# Redesigning a minibinder against a bacterial deaminase

The surface this binder covers is a largely hydrophobic patch of tryptophan, methionine and proline side chains, spread over helices and loops and bordered by charged residues. It belongs to a bacterial CMP/dCMP-type deaminase domain-containing protein. The binder is a 65-residue minibinder made of two helices joined by a short loop.

Target sequence: MVSDEIISIILQLQHEAIASGNPPFAAVLIADGKVISSSCNKSRSTGDPLQHAEMLTIRSAIENHGSEILLKAHLISSNEPCPMCIGACIWSGIREVTYFLPQEQVAAIRGWGKFMSAHNIAAADDSGILVHGPIEHDGMRKMHQDFWTAERNYSIRIEDQGIPR

Starting binder: SEENEKLIKLIKEAIAVLEELAEELEEAVDEGDSFRAEDIISEIYGIIAFLAMVLNRLKKNLKKQ

The predicted pose of the binder on its target:
Amino acid sequence: MVSDEIISIILQLQHEAIASGNPPFAAVLIADGKVISSSCNKSRSTGDPLQHAEMLTIRSAIENHGSEILLKAHLISSNEPCPMCIGACIWSGIREVTYFLPQEQVAAIRGWGKFMSAHNIAAADDSGILVHGPIEHDGMRKMHQDFWTAERNYSIRIEDQGIPR
Amino acid sequence: SEENEKLIKLIKEAIAVLEELAEELEEAVDEGDSFRAEDIISEIYGIIAFLAMVLNRLKKNLKKQ
Repeated sequence: MVSDEIISIILQLQHEAIASGNPPFAAVLIADGKVISSSCNKSRSTGDPLQHAEMLTIRSAIENHGSEILLKAHLISSNEPCPMCIGACIWSGIREVTYFLPQEQVAAIRGWGKFMSAHNIAAADDSGILVHGPIEHDGMRKMHQDFWTAERNYSIRIEDQGIPR
Repeated sequence: SEENEKLIKLIKEAIAVLEELAEELEEAVDEGDSFRAEDIISEIYGIIAFLAMVLNRLKKNLKKQ
């Protein structure tokens, strides 16, 4: 079960992503009962397609605490981790992952996307990494609903006026 | 080994997903939807990075045998 404090941090990070022009993906790492790192998606604002919330959160934890802290860390993500991110958890030694929105829910909202199951990837790993989810959360889903709807409407208006995105 | 069989299955699944994402990318490019195209490219990069990780793990396992 994820605490209300952690949920509040994730929601705030989703807002920060949107405010910076990024899709509302957010992640938190917990070790020794406290948040040791957190981030939101920055892929659009930086032009770096690898700057997923999970990747940034893992990198920051290593930078500030050293890589060994990951052996006892729990990653909590607003969304089911993509293959890169779950692989990064496995490679870095993270053994517990919890996520809220499944990838198929976001794909349905935005109208595109194909995905690999984080559970299937984890099951293939002998380390015994545990993936918990999905966890229903109306507020996190609404962030995606609002973001992708606004994106579609803005894109249509810009194309109708001949202005590039 | 059982792990290697699972890793190969993941490689095949990733290739199938990449093919589908490439079709979605073609649609986005044809429609001039630059944001969607960029987001799809980001997801393709993520699967490529995952494939590199899986291949490295498989190579490491084969040296142990």

Binder helix 1 runs along the target from D126 and A124 past M116 to K114. Helix 2 crosses target R44, W112, P49, P83, M84 and W91. All structures and binding effects here are computed, not measured, and may be mistaken. Each round makes one or two substitutions in the working design, meaning the best binder so far, and is judged against it.

## Round 1: I40D

Binder I40, in helix 2, rests against target W112 and is changed to aspartate. Predicted affinity is far lower, and the substitution is dropped. The variant cannot be placed on the target with confidence, so its contacts are unknown. A likely cause is the cost of stripping water from a carboxylate where a hydrocarbon used to cover the tryptophan ring.

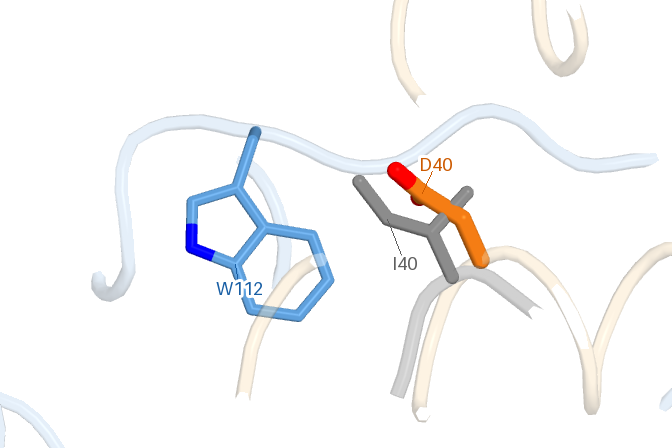
I40D beside target W112, with the old side chain in gray, the new one in orange and the target in blue. The close-ups each come from a single predicted structure, whose polar contacts are dashed; the text follows the consensus of the predictions, so the two can differ.

## Round 2: D33Y and E43I

Binder D33, in the loop, forms a salt bridge with target R165, while E43 in helix 2 pairs with target R110 and touches W112. They become tyrosine and isoleucine. The variant is predicted to bind much worse, and neither change is kept. No reliable binding geometry emerges. Removing acidic partners of the arginines may be responsible, but the effects of the two substitutions cannot be separated.

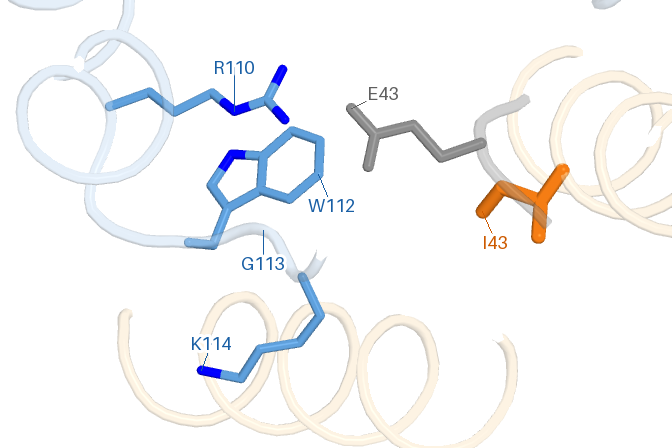
E43I, overlaid on the earlier design's pose, with target R110, W112, G113 and K114.

## Round 3: Y45R

Arginine replaces binder Y45, a helix 2 residue lying against target P49. Predicted affinity is about the same, so tyrosine stays. R45 still meets P49, although contacts elsewhere with target P49, D126 and W91 lapse. The hydrocarbon stem of arginine can probably stand in for the ring.

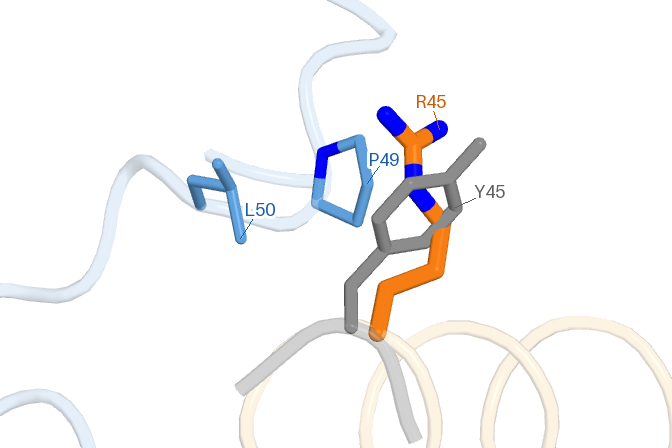
Y45R next to target P49 and L50.

## Round 4: F35Q

Near the start of helix 2, binder F35 contacts target R44 and E151. With glutamine there, the binder is predicted to bind far better and becomes the working design.

Q35 keeps the contact with R44 and leaves E151. Elsewhere, binder F50 gains contact with target W91, while binder E3 and N56 lose their packing and R57 loses its salt bridge to target D125. A polar amide plausibly suits these charged neighbours better than a phenyl ring does. The distant changes suggest that a shift in the binder's seating may also contribute.

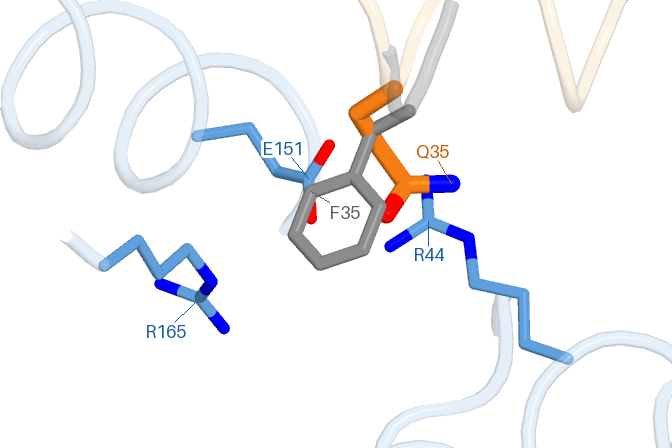
F35Q among target R44, E151 and R165.

## Round 5: I40V

Binder I40, against target W112, is now shortened by one carbon to valine. This lowers predicted affinity, and isoleucine is retained. V40 still touches W112, but helix 1 loosens: binder A14 leaves target M116, V17 leaves F115, and E24 loses its hydrogen bond to the G113 backbone. Together with I40D, this suggests that the position needs both hydrophobic character and enough bulk.

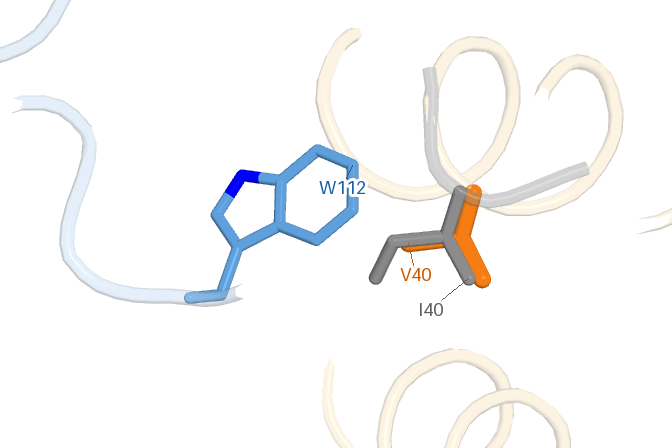
I40V beside target W112.

## Round 6: G46N

Binder G46, midway along helix 2, only grazes target M84. Substituting asparagine leaves predicted binding essentially unchanged, and it is not adopted. N46 lies against M84 and hydrogen-bonds to target H52, and binder E3 regains contact with target D126. The new hydrogen bond may merely repay the cost of taking the amide out of water.

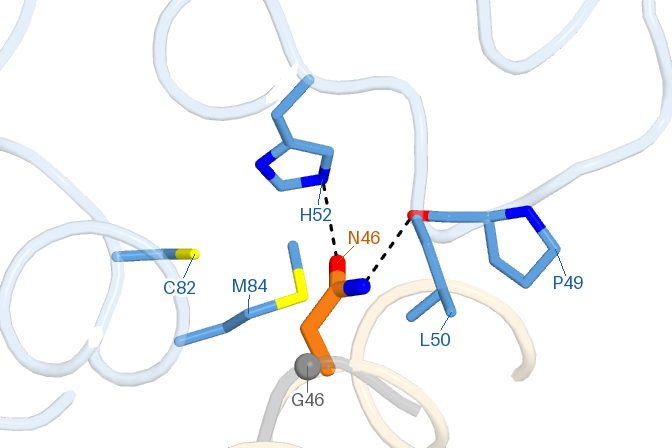
G46N with target P49, L50, H52, C82 and M84.

## Round 7: A49E

One turn further along helix 2, binder A49 touches target M84 and is exchanged for glutamate. Predicted affinity is higher, so A49E joins the working design. E49 reaches target L50 as well as M84. No salt bridge appears, so the gain probably comes from its methylene groups covering more hydrophobic surface while the charged tip stays hydrated.

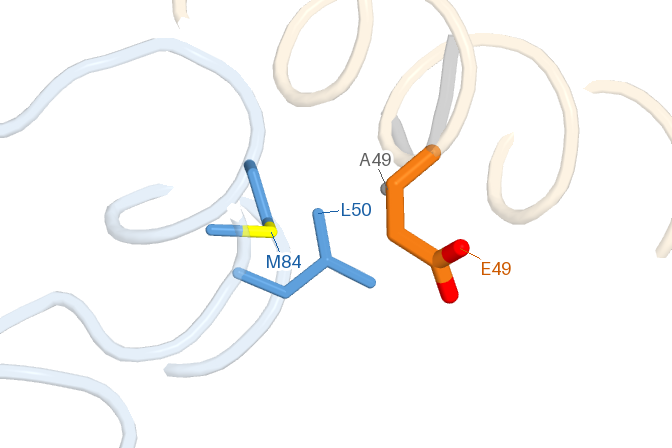
A49E next to target L50 and M84.

## Round 8: E3Y and G46A

Binder E3, at the start of helix 1, has only a glancing contact with target D126, and binder G46 just brushes target L50 and M84. They become tyrosine and alanine. The pair is predicted to bind better, and both are carried forward.

Y3 lies against target D125 and hydrogen-bonds to it, while A46 settles on M84. Tyrosine removes a negative charge near target aspartates, and alanine adds a small nonpolar contact and favors a helix more than glycine does. Either or both could explain the gain.

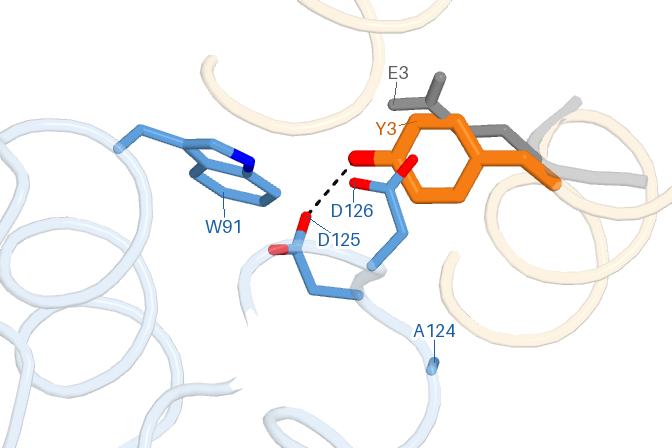
E3Y with target W91, A124, D125 and D126.

## Round 9: L25A

Binder L25, in helix 1, has no lasting contact with the target and is trimmed to alanine. Predicted affinity holds level, and leucine remains. A25 makes no steady contact either, which probably explains the indifference.

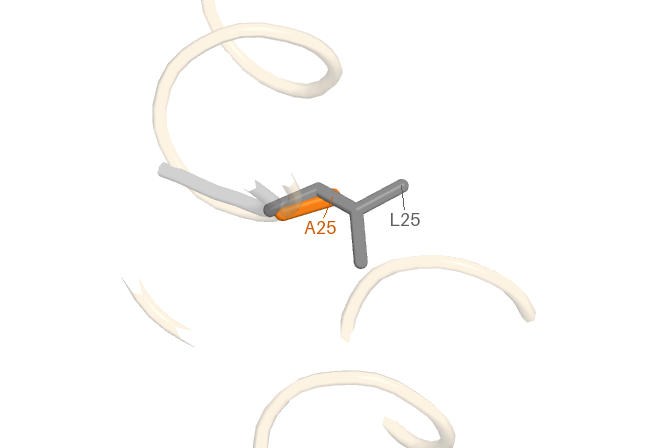
L25A, with no target residue close enough to draw.

## Round 10: E5R

Arginine reverses the charge of binder E5, another helix 1 residue outside the interface. The variant is predicted to bind about as well and is set aside. R5 finds no target partner, so charge here seems to matter little.

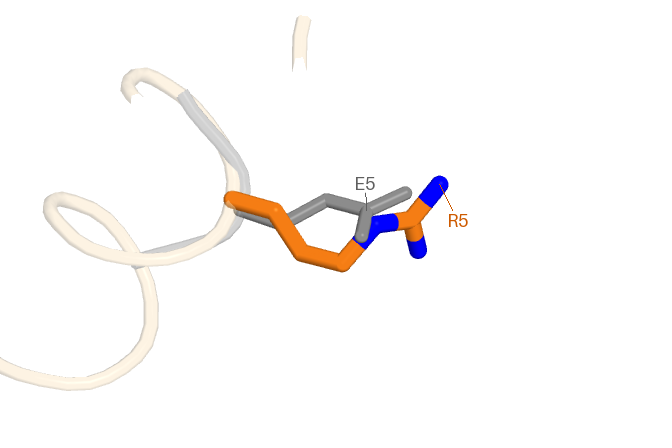
E5R, with no target residue within drawing range.

## Round 11: G32Y

In the binder loop, G32 skims target E159. Putting tyrosine there makes no appreciable difference to predicted affinity, and glycine stays. Y32 forms no persistent target contact, so the added ring presumably faces solvent.

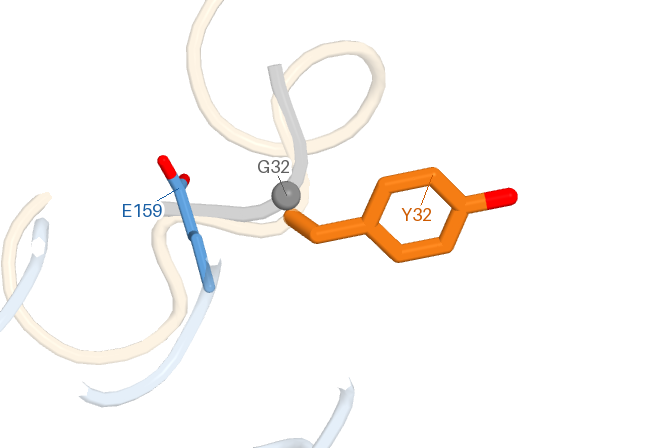
G32Y near target E159.

## Round 12: F50I

Binder F50, in helix 2, sits among target P83, M84, W91, M116 and I121. With isoleucine in its place, predicted affinity falls sharply, and the working design keeps phenylalanine. The modelled complex is too uncertain to give contacts. Isoleucine is also hydrophobic, but its shorter, branched shape probably cannot fill the pocket that the flat ring occupies.

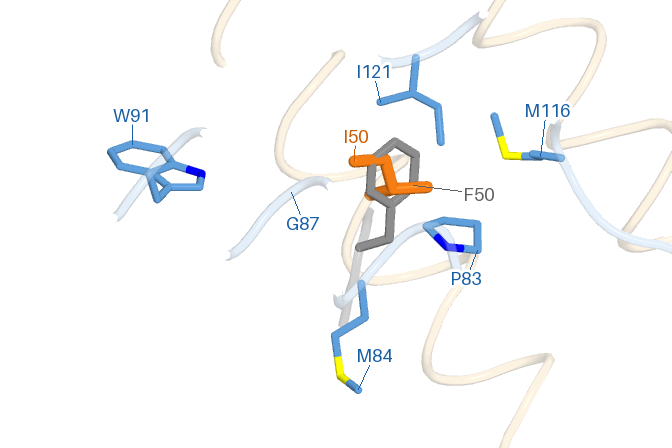
F50I among target P83, M84, G87, W91, M116 and I121.

## Round 13: I47T

Threonine replaces binder I47, which contacts target P83 from helix 2. Predicted binding is much the same, and the change is not kept. T47 loses steady contact with the target. The salt bridge from binder E24 to target K114 and the contact from binder M53 to target M84 also go, while binder E13 picks up target M116. The contact between I47 and P83 appears to contribute little.

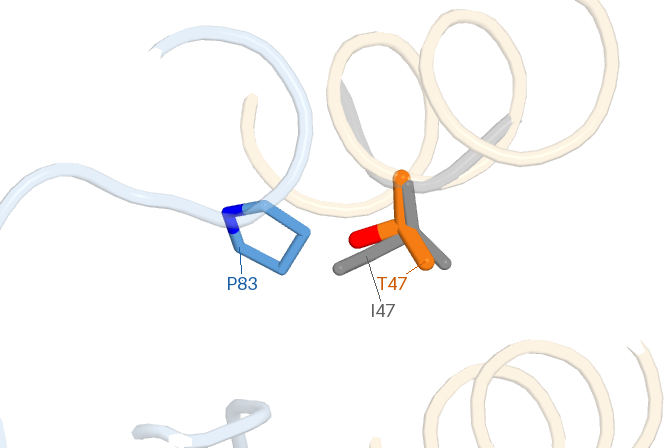
I47T beside target P83.

## Round 14: R36I

Binder R36, early in helix 2, leans on target W112 and becomes isoleucine. The two versions have similar predicted affinity, so arginine remains. I36 also meets W112, although binder E43 no longer does. Nonpolar contact with the ring, which either side chain can supply, may matter more here than positive charge.

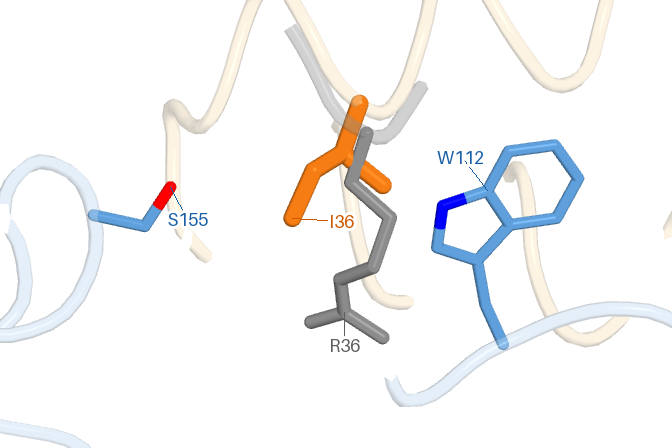
R36I with target W112 and S155.

## Round 15: E23D and E24Q

In helix 1, binder E23 makes no regular target contact. Its neighbour E24 lies along target W112, G113 and K114, hydrogen-bonding to the G113 backbone and forming a salt bridge with K114. Changing them to aspartate and glutamine leaves predicted affinity about where it was, and neither is adopted.

D23 stays clear of the target. Q24 retains only the packing and hydrogen bond with G113, while binder E13 and V17 gain contact with target M116. The salt bridge may be dispensable, or the new packing may offset its loss.

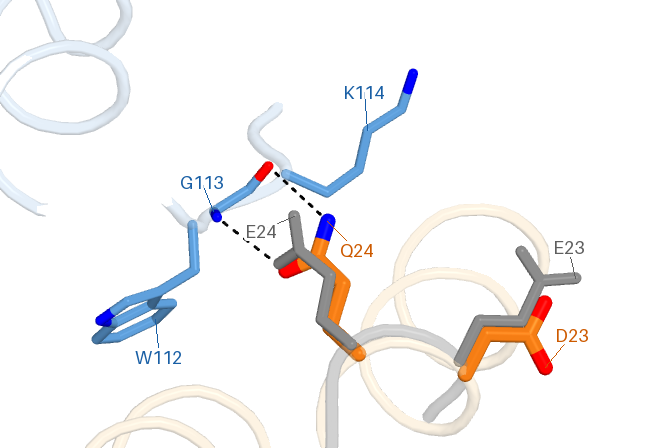
E24Q and E23D with target W112, G113 and K114.

## Round 16: E43H

In the working design, binder E43 touches target W112 but no longer pairs with R110. A histidine at this helix 2 position is predicted to bind comparably, so glutamate stays. H43 keeps the W112 contact and hydrogen-bonds to the backbone of target K114, while binder E24 loses its salt bridge to that lysine. The gain and loss may cancel. A negative charge at 43 seems unnecessary in this design, though that does not settle the cause of the drop in round 2.

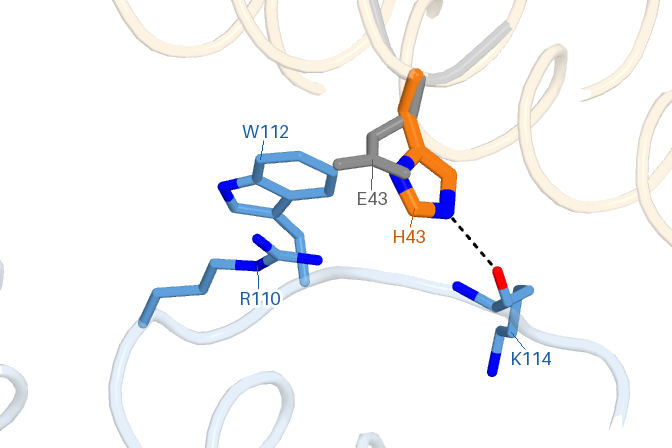
E43H with target R110, W112 and K114.

## The resulting design: E3Y, F35Q, G46A and A49E

The best design overall is the one from round 8. It carries four substitutions and is predicted to bind far better than the starting binder.

Final binder: SEYNEKLIKLIKEAIAVLEELAEELEEAVDEGDSQRAEDIISEIYAIIEFLAMVLNRLKKNLKKQ

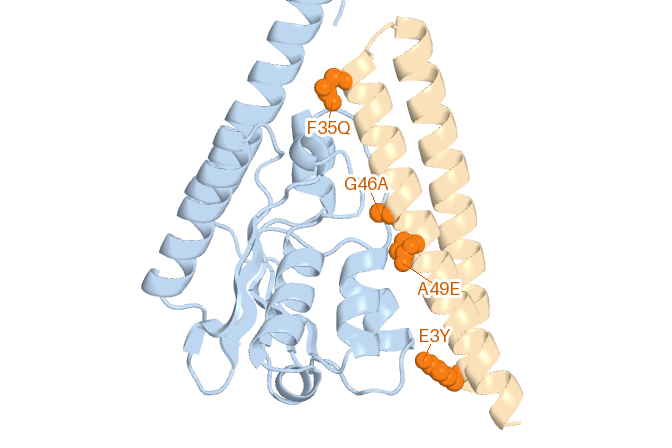
The whole final complex, with the target in pale blue, the binder in pale orange and the side chains from E3Y, F35Q, G46A and A49E as orange spheres.

## What this target wants from a binder

The predictions favor an interface carried by hydrophobic side chains on helix 2. They prefer phenylalanine at binder position 50, in the pocket formed by target P83, M84, W91, M116 and I121, and isoleucine at 40, against target W112. Binder M53 on target W91, and L10, V17 and E24 along helix 1, extend the modelled interface, though none is tested alone.

Around this core, the predictions favor polar glutamine over phenylalanine at binder position 35, beside target R44, and a longer side chain such as glutamate at 49, reaching target L50. Binder Y3, bonding to target D125, and A46, against target M84, are favored as a pair.

The changes to avoid are a charged or smaller residue at binder position 40, isoleucine in place of the ring at 50, and the combination of D33Y and E43I. Binder positions 5, 23, 24, 25, 32, 36, 45 and 47 tolerate the substitutions tried without predicted benefit. As binder N46 and H43 show, an extra hydrogen bond does not by itself mean higher predicted affinity.